# Designing a minibinder against an ExoP galactose-binding-like domain

The target is the ExoP galactose-binding-like domain-containing protein of Thermocrispum agreste.

Target sequence: MGRASQAPSSGPSKASGAPGTAQAQVPQAKATSKAKPPATNGSAPRPMAVFDGTAVAPWEGYIGSADSSWSGTDLVSGTVRDGAITARIDQHGVRATWNGRGAAQVYFQSSPDLSKARDLTRFFDSDGAIVFDVVVHRPPTRETTLEVHCGYPCRTMVSIDGVLKRLEQGRQTRLTVPLACFNRNKAYQLNQEQVNTAWLVYTEGELSATFSNIRWVAKAGAGKDAISCDELG

Its site consists mostly of loops, including residues 113–114, 152–153 and 186–191, with C154 and R155 on a strand. The binder is a 72-residue helical miniprotein.

Starting binder: MSRRVLEIREIFERAIGFPPDFDPDRPFLDPRFMKALQTDPRVKAAAQRADQVAKEEFGGNMVEFWREAFRP

Structure prediction before any mutation:
Amino acid sequence: MGRASQAPSSGPSKASGAPGTAQAQVPQAKATSKAKPPATNGSAPRPMAVFDGTAVAPWEGYIGSADSSWSGTDLVSGTVRDGAITARIDQHGVRATWNGRGAAQVYFQSSPDLSKARDLTRFFDSDGAIVFDVVVHRPPTRETTLEVHCGYPCRTMVSIDGVLKRLEQGRQTRLTVPLACFNRNKAYQLNQEQVNTAWLVYTEGELSATFSNIRWVAKAGAGKDAISCDELG
Amino acid sequence: MSRRVLEIREIFERAIGFPPDFDPDRPFLDPRFMKALQTDPRVKAAAQRADQVAKEEFGGNMVEFWREAFRP
Repeated sequence: MGRASQAPSSGPSKASGAPGTAQAQVPQAKATSKAKPPATNGSAPRPMAVFDGTAVAPWEGYIGSADSSWSGTDLVSGTVRDGAITARIDQHGVRATWNGRGAAQVYFQSSPDLSKARDLTRFFDSDGAIVFDVVVHRPPTRETTLEVHCGYPCRTMVSIDGVLKRLEQGRQTRLTVPLACFNRNKAYQLNQEQVNTAWLVYTEGELSATFSNIRWVAKAGAGKDAISCDELG
Repeated sequence: MSRRVLEIREIFERAIGFPPDFDPDRPFLDPRFMKALQTDPRVKAAAQRADQVAKEEFGGNMVEFWREAFRP
């Protein structure tokens, strides 16, 4: 019964072949310089918005499913479908409906590879959290995970189906998911220096929900509104 | 080590060689491992099979899967 096979969420084979190049990013010096200073980790980072009515660069929104081999379909204001998931962006956020006929996900990703991955270690080091609003229209029927990826299969996750089932349907509720809870998942490892998927919701069951105001927030994982890790798993 | 774990190991070994400084407890911190995952179709396919094998043979624990697959 456990989780069905966890297909990759990063869109593999999208040609990012841009002038192929890395002209803008210069691989050499940057890589080495970032490796060293632990430095000002005591200074909490500013909030990182992922979606605030529109995707916030570098994050872009997608849906994906096993049926499309996880290639990814852009979220737009019109309705899009990828296998078991149908979604759209509207004035209330990202409205997503899983029909339970297969594994599917909605997610915000900077690039399908690691070329636009972000070093988000400072959020983990400052008791950060992923904070978002949700309206549950139909509760999940199977395990549902909130995930962070560093290039499939590099990822970690927590289970949110228990929390989602307890919410009043139709009511907008703010969820504060401590980043420390991801670190407690001993079945997975995350390279926090190379996050390319900042927020991903996966299930093989039915679920209908609208997600909004998605962001990473320093210190919020230690706050009074934070979900206990014991509820996430 | 089961046959499926050995087959997956072989694909990764061909791609990255498991040099002496490769740490099987932290594969995702190794840039050679990550580059292979991002660029080599056989490695990508093996990673997908690894999820299934981990579910069936390791209770879904990917950390234990990689540790077994890449043990010296």

All structures and outcomes here are computed predictions, plausible but unverified by experiment. Each trial mutates the current lead, initially the starting binder. Mutated positions always belong to the binder.

## Trial 1: Q48W/D51W

Q48W/D51W is predicted to render the binder far less potent. In helix 3, Q48 packs against target P8 and Y152, while D51 hydrogen-bonds to Y152 and forms a salt bridge with target R155. The variant has no reliable pose. Lost charge pairing or the bulk of two tryptophans could be responsible.

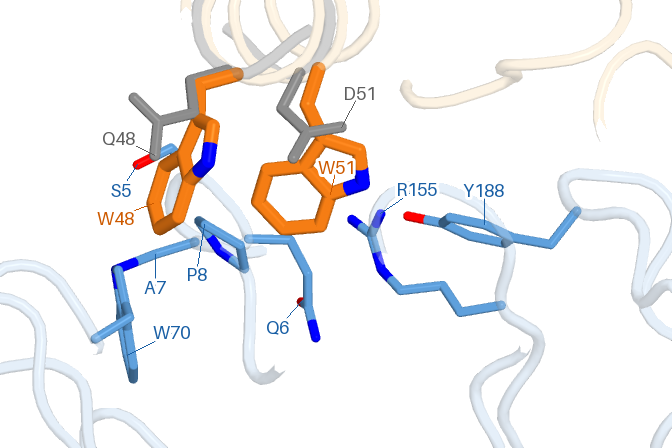
Q48W/D51W overlaid on the earlier pose near target P8 and R155, with old side chains gray, new ones orange and target residues blue. Throughout, dashed lines are the polar contacts of just the one model drawn; a bond that most other predictions lack is treated as absent in the text.

## Trial 2: D25H/F28L

Introduced into the current lead, D25H/F28L produces a large loss in modelled binding. Both loop residues originally make backbone hydrogen bonds, D25 to target Q189 and F28 to target N191. The binder shifts and both bonds disappear, although L28 still rests against target P153 and C154.

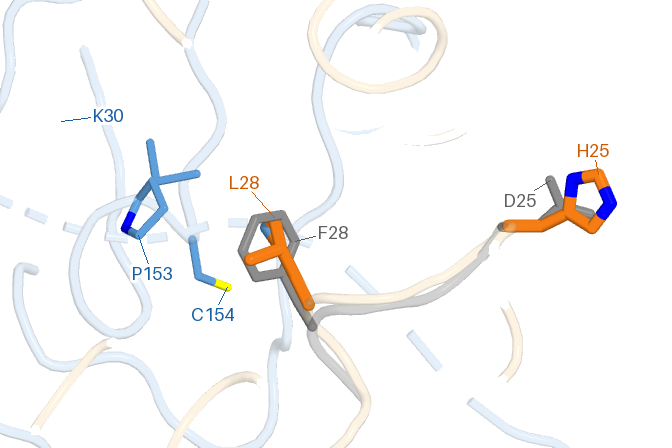
D25H/F28L with target K30, P153 and C154, the old binder overlaid on the new pose.

## Trial 3: L37W/G60N

Carrying L37W/G60N, the binder is expected to interact much more weakly. L37 in helix 2 lies against target P153, and loop residue G60 only grazes target A187 and Y188. No convincing pose emerges. Tryptophan may crowd the proline, or the loop may need glycine's flexibility.

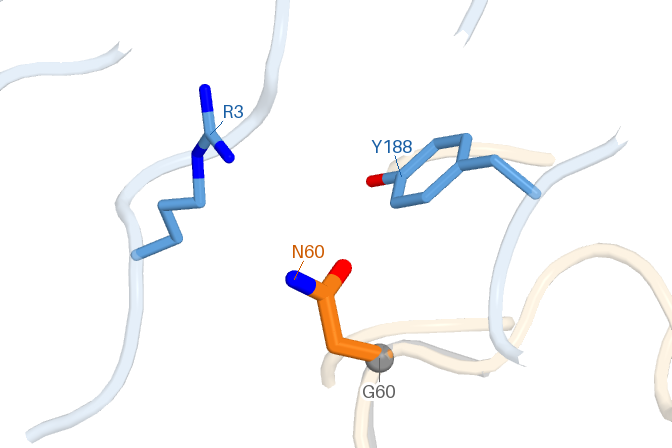
G60N overlaid on the earlier pose near target R3 and Y188.

## Trial 4: F28Y/V63I

Computationally, the F28Y/V63I binder compares unfavorably with the current lead. Y28 keeps the phenylalanine's contacts and adds target Q189. In helix 4, however, I63 loses valine's packing and backbone hydrogen bond with target A187, and binder M62 leaves target Y188. Loosening this helix plausibly outweighs the added contact.

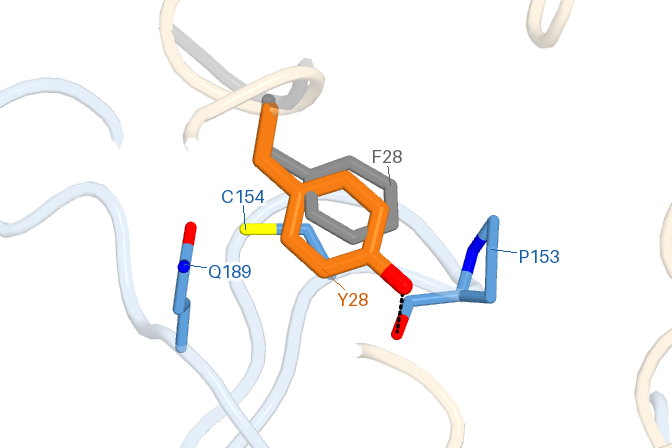
F28Y with target P153, C154 and Q189, the old binder overlaid on the new pose.

## Trial 5: F28I/D51Y

With F28I/D51Y, the binder likely ranks far below the current lead. The mutations remove both the ring against target P153 and the carboxylate paired with target R155. The model finds no dependable pose, and either change could be the cause.

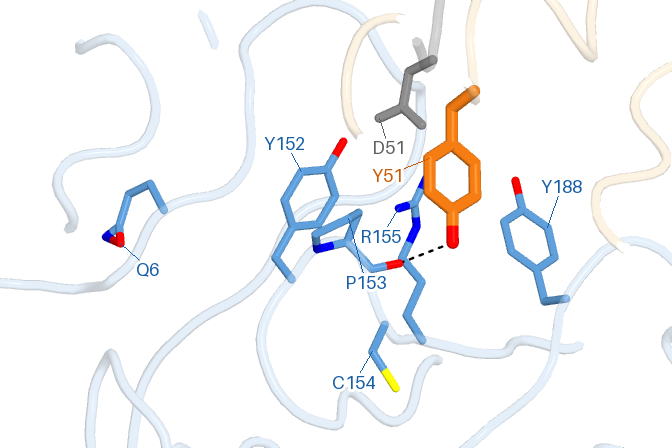
D51Y near target Y152 and R155.

## Trial 6: V63T

V63T is predicted to be favorable for binding. Threonine resembles valine in shape, with a hydroxyl replacing one methyl. It gives up packing on target A187, Y188 and Q189, but keeps the backbone bond to A187 and adds hydrogen bonds to the backbone of target K186 and A187. Binder F28 also reaches target Q189. The exposed target backbone appears to suit a polar partner, and this variant becomes the current lead.

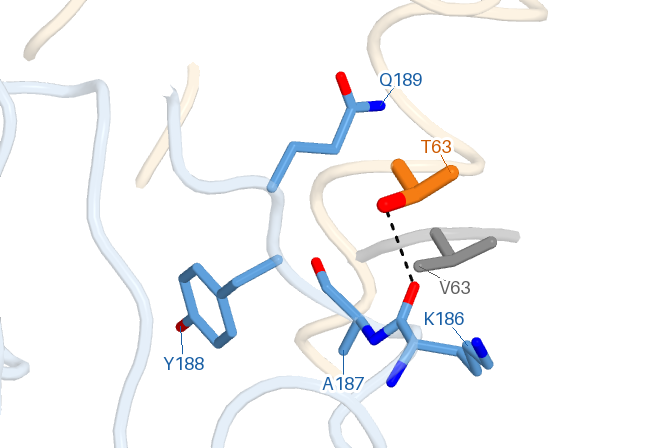
V63T beside target K186, A187, Y188 and Q189.

## Trial 7: L37I/K55E

In the model, L37I/K55E makes the binder much less potent. I37 still touches target P153, and E55 in helix 3 meets target M1, where lysine had no steady partner. As the pose shifts, binder A47 trades packing on P153 for a backbone hydrogen bond to target Y152. These modest changes do not explain so large a loss.

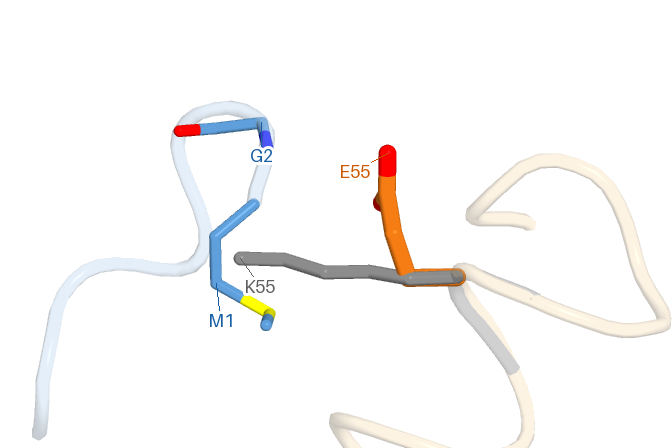
K55E near target M1 and G2, the old binder overlaid on the new pose.

## Trial 8: Q38M/Q48F

Q38M/Q48F brings a predicted gain in binding. In helix 2, position 38 moves from target L114 to D113 and G151, while binder M34 takes up L114. F48 keeps glutamine's contact with target Y152 and adds target P19, although binder D51 stops packing on Y152. Greater nonpolar coverage probably helps, but neither mutation can be credited alone. Both enter the current lead.

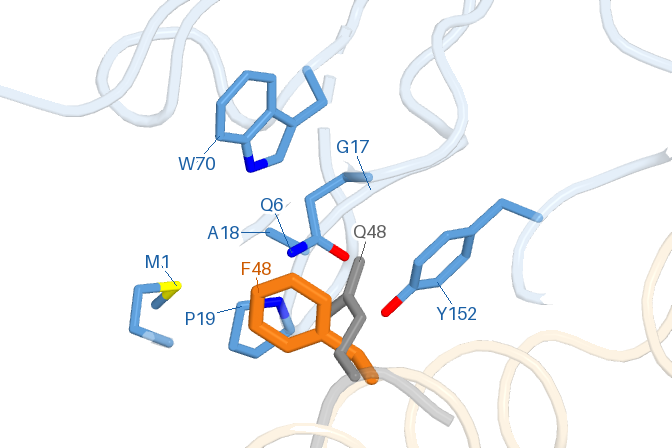
Q48F near target P19, W70 and Y152.

## Trial 9: F48L/T63S

Carrying F48L/T63S, the binder forms a far weaker modelled interaction. L48 retains target Y152 but loses P19. S63 preserves threonine's hydrogen bonds to target K186 and A187, so the smaller surface at 48 is one suspect, though threonine's methyl may also matter.

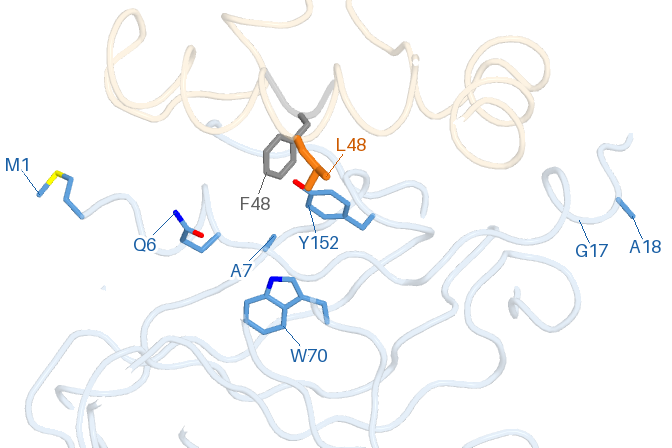
F48L near target W70 and Y152.

## Trial 10: F28Y

Computationally, the F28Y binder performs comparably to the current lead. Its ring keeps the same packing, and the hydroxyl allows a hydrogen bond to the backbone of target P153. Binder D51 regains packing on target Y152, and binder T63 regains a bond to target A187. The cost of stripping water from polar groups may offset these gains. The mutation is not retained here.

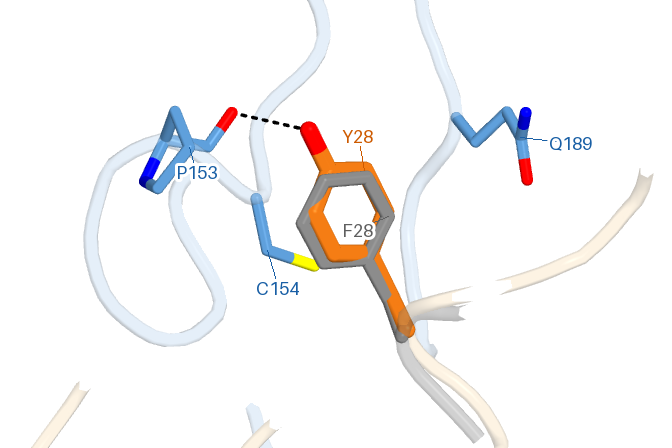
F28Y beside target P153, C154 and Q189.

## Trial 11: F28Y/L29T

With F28Y/L29T, the binder likely ranks above the current lead. The gains of trial 10 recur, while T29 only brushes target N191, against which leucine packed. Since F28Y alone is neutral, L29T makes the difference, at least alongside tyrosine. The contacts do not show why, though a smaller polar residue might suit this loop. Both mutations are carried forward.

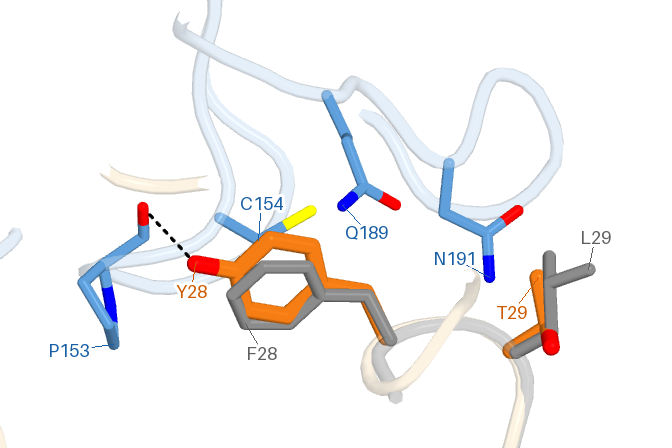
F28Y/L29T with target P153, C154, Q189 and N191, the old binder overlaid on the new pose.

## Trial 12: M38R

M38R is computed to be unfavorable for binding. Methionine now lies against target D113, L114 and G151, whereas arginine makes no lasting contact. Despite the nearby aspartate, this patch seems to favor nonpolar packing over a positive charge.

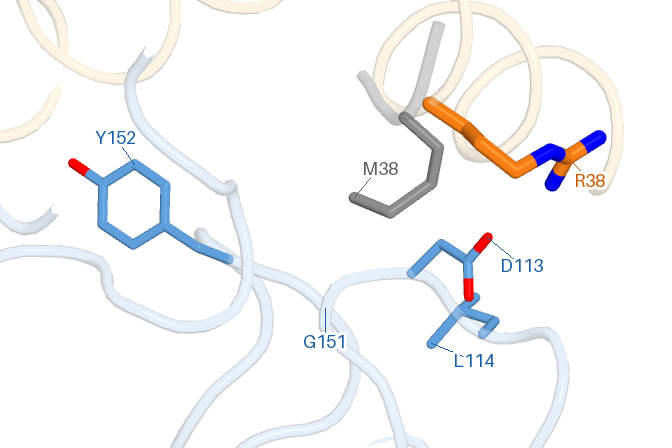
M38R near target D113, L114 and G151.

## Trial 13: Y28L

Y28L leaves the binder far less potent in the prediction. Leucine keeps only target C154, losing the packing on P153 and Q189 and the hydrogen bonds to P153 and N191. Binder M38 also slips off target L114. An aromatic ring seems necessary to span this surface, consistent with trials 2 and 5.

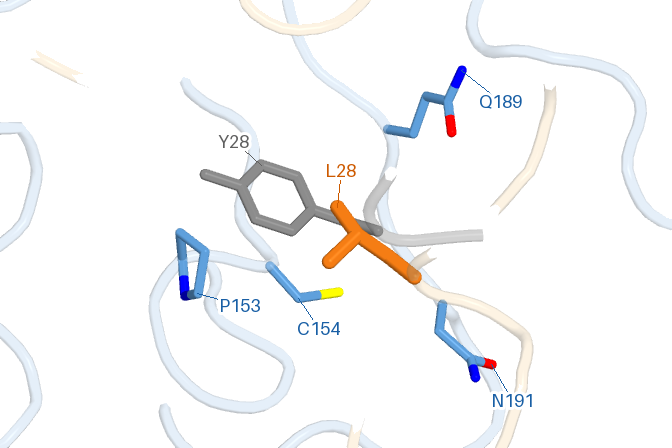
Y28L beside target P153, C154, Q189 and N191.

## Trial 14: D51Y

Introduced alone, D51Y produces a large predicted loss in binding, with no trustworthy pose. Aspartate engages both target Y152 and R155, and a bulky, neutral tyrosine cannot reproduce its salt bridge. This mutation could by itself account for trial 5.

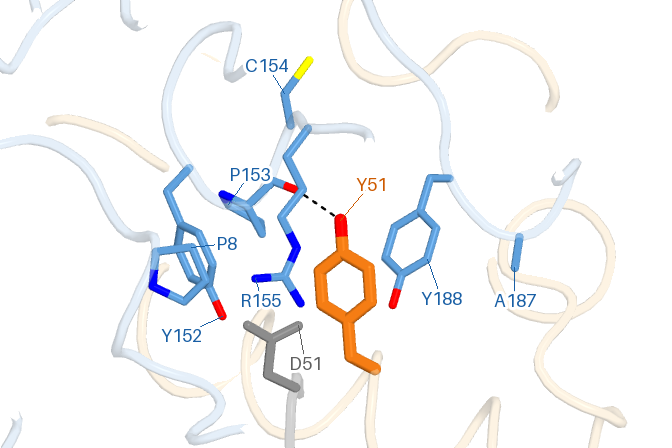
D51Y near target Y152, R155 and Y188.

## Trial 15: K55T

Carrying K55T, the binder is expected to match the current lead. Neither side chain holds a steady target contact, which probably explains the tolerance. The lead keeps lysine.

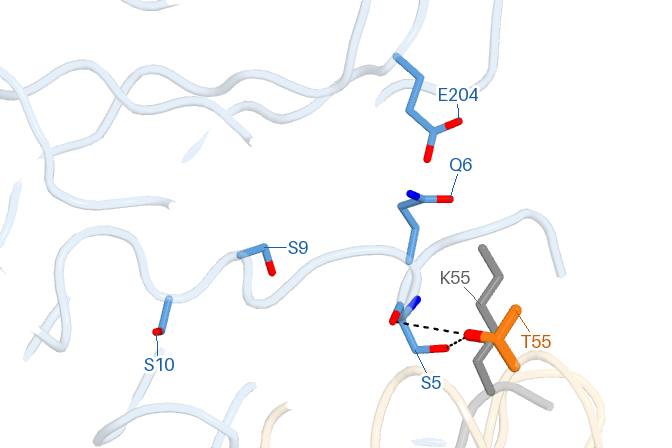
K55T near target S5, Q6, S9 and S10.

## Trial 16: D51L/M62F

Computationally, the D51L/M62F binder compares very unfavorably with the current lead. Leucine removes the charge facing target R155, while phenylalanine replaces the flexible helix 4 methionine lying against target Y188. No reliable pose results. Losing aspartate may suffice, so the effect of M62F remains unknown.

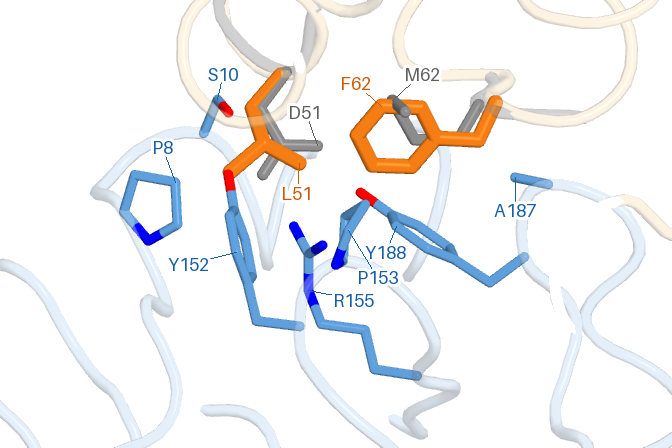
D51L/M62F overlaid on the earlier pose near target Y152, R155 and Y188.

## Trial 17: D51P/G59A

With D51P/G59A, the binder likely ranks below the current lead. P51 packs against target Y152 and P153 but lacks aspartate's hydrogen bond and salt bridge. Loop position 59 has no steady contact before or after. The binder shifts, bringing its P24 and P27 to target Q189, while its M38 and F48 lose target G151 and P8, respectively. Proline's compactness may explain why this loss is milder than with larger replacements at 51.

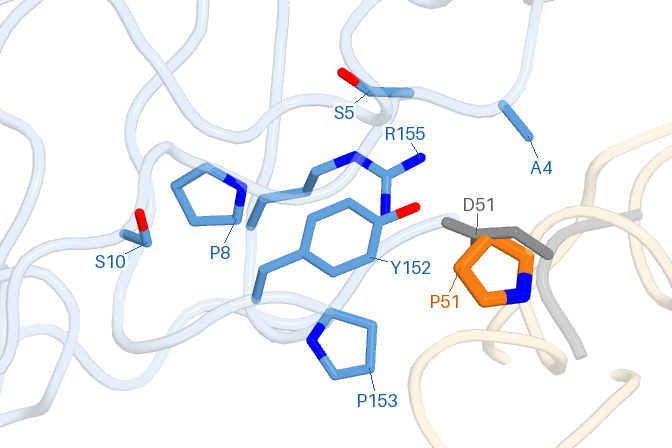
D51P near target Y152, P153 and R155.

## What the target wants from a binder

The best design, from trial 11, carries F28Y/L29T/Q38M/Q48F/V63T. It has a confidently modelled interface and is predicted to bind far better than the starting binder.

Final binder: MSRRVLEIREIFERAIGFPPDFDPDRPYTDPRFMKALMTDPRVKAAAFRADQVAKEEFGGNMTEFWREAFRP

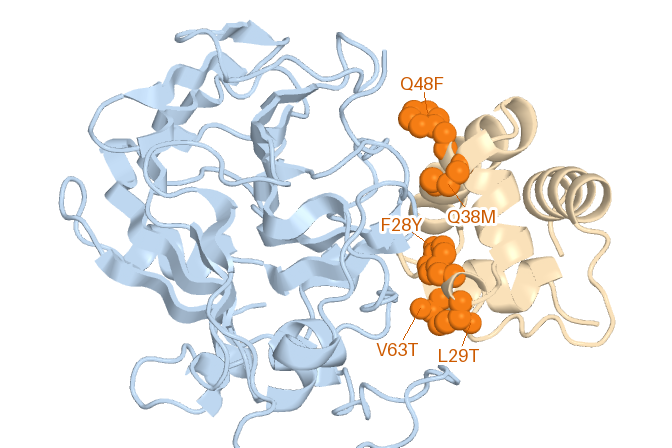
The final complex, with the target pale blue, the binder pale orange and side chains that differ from the start as orange spheres.

The predictions favor aspartate at binder position 51, paired with target Y152 and R155, and an aromatic ring at 28, across target P153, C154 and Q189. They favor threonine at 63 for the backbone of target K186 and A187, and threonine at 29 alongside Y28.

Around these anchors, the favored design uses nonpolar packing: binder M34 and M38 on target L114, L37 and A47 on target P153, M62 on target Y188, and F48 on target P8 in the final pose.

The predictions argue against replacing D51, putting an aliphatic residue at 28 or placing arginine at 38. Replacements of L37, and tryptophan or leucine at 48, also fare poorly, but appear only in pairs, so those warnings are less certain.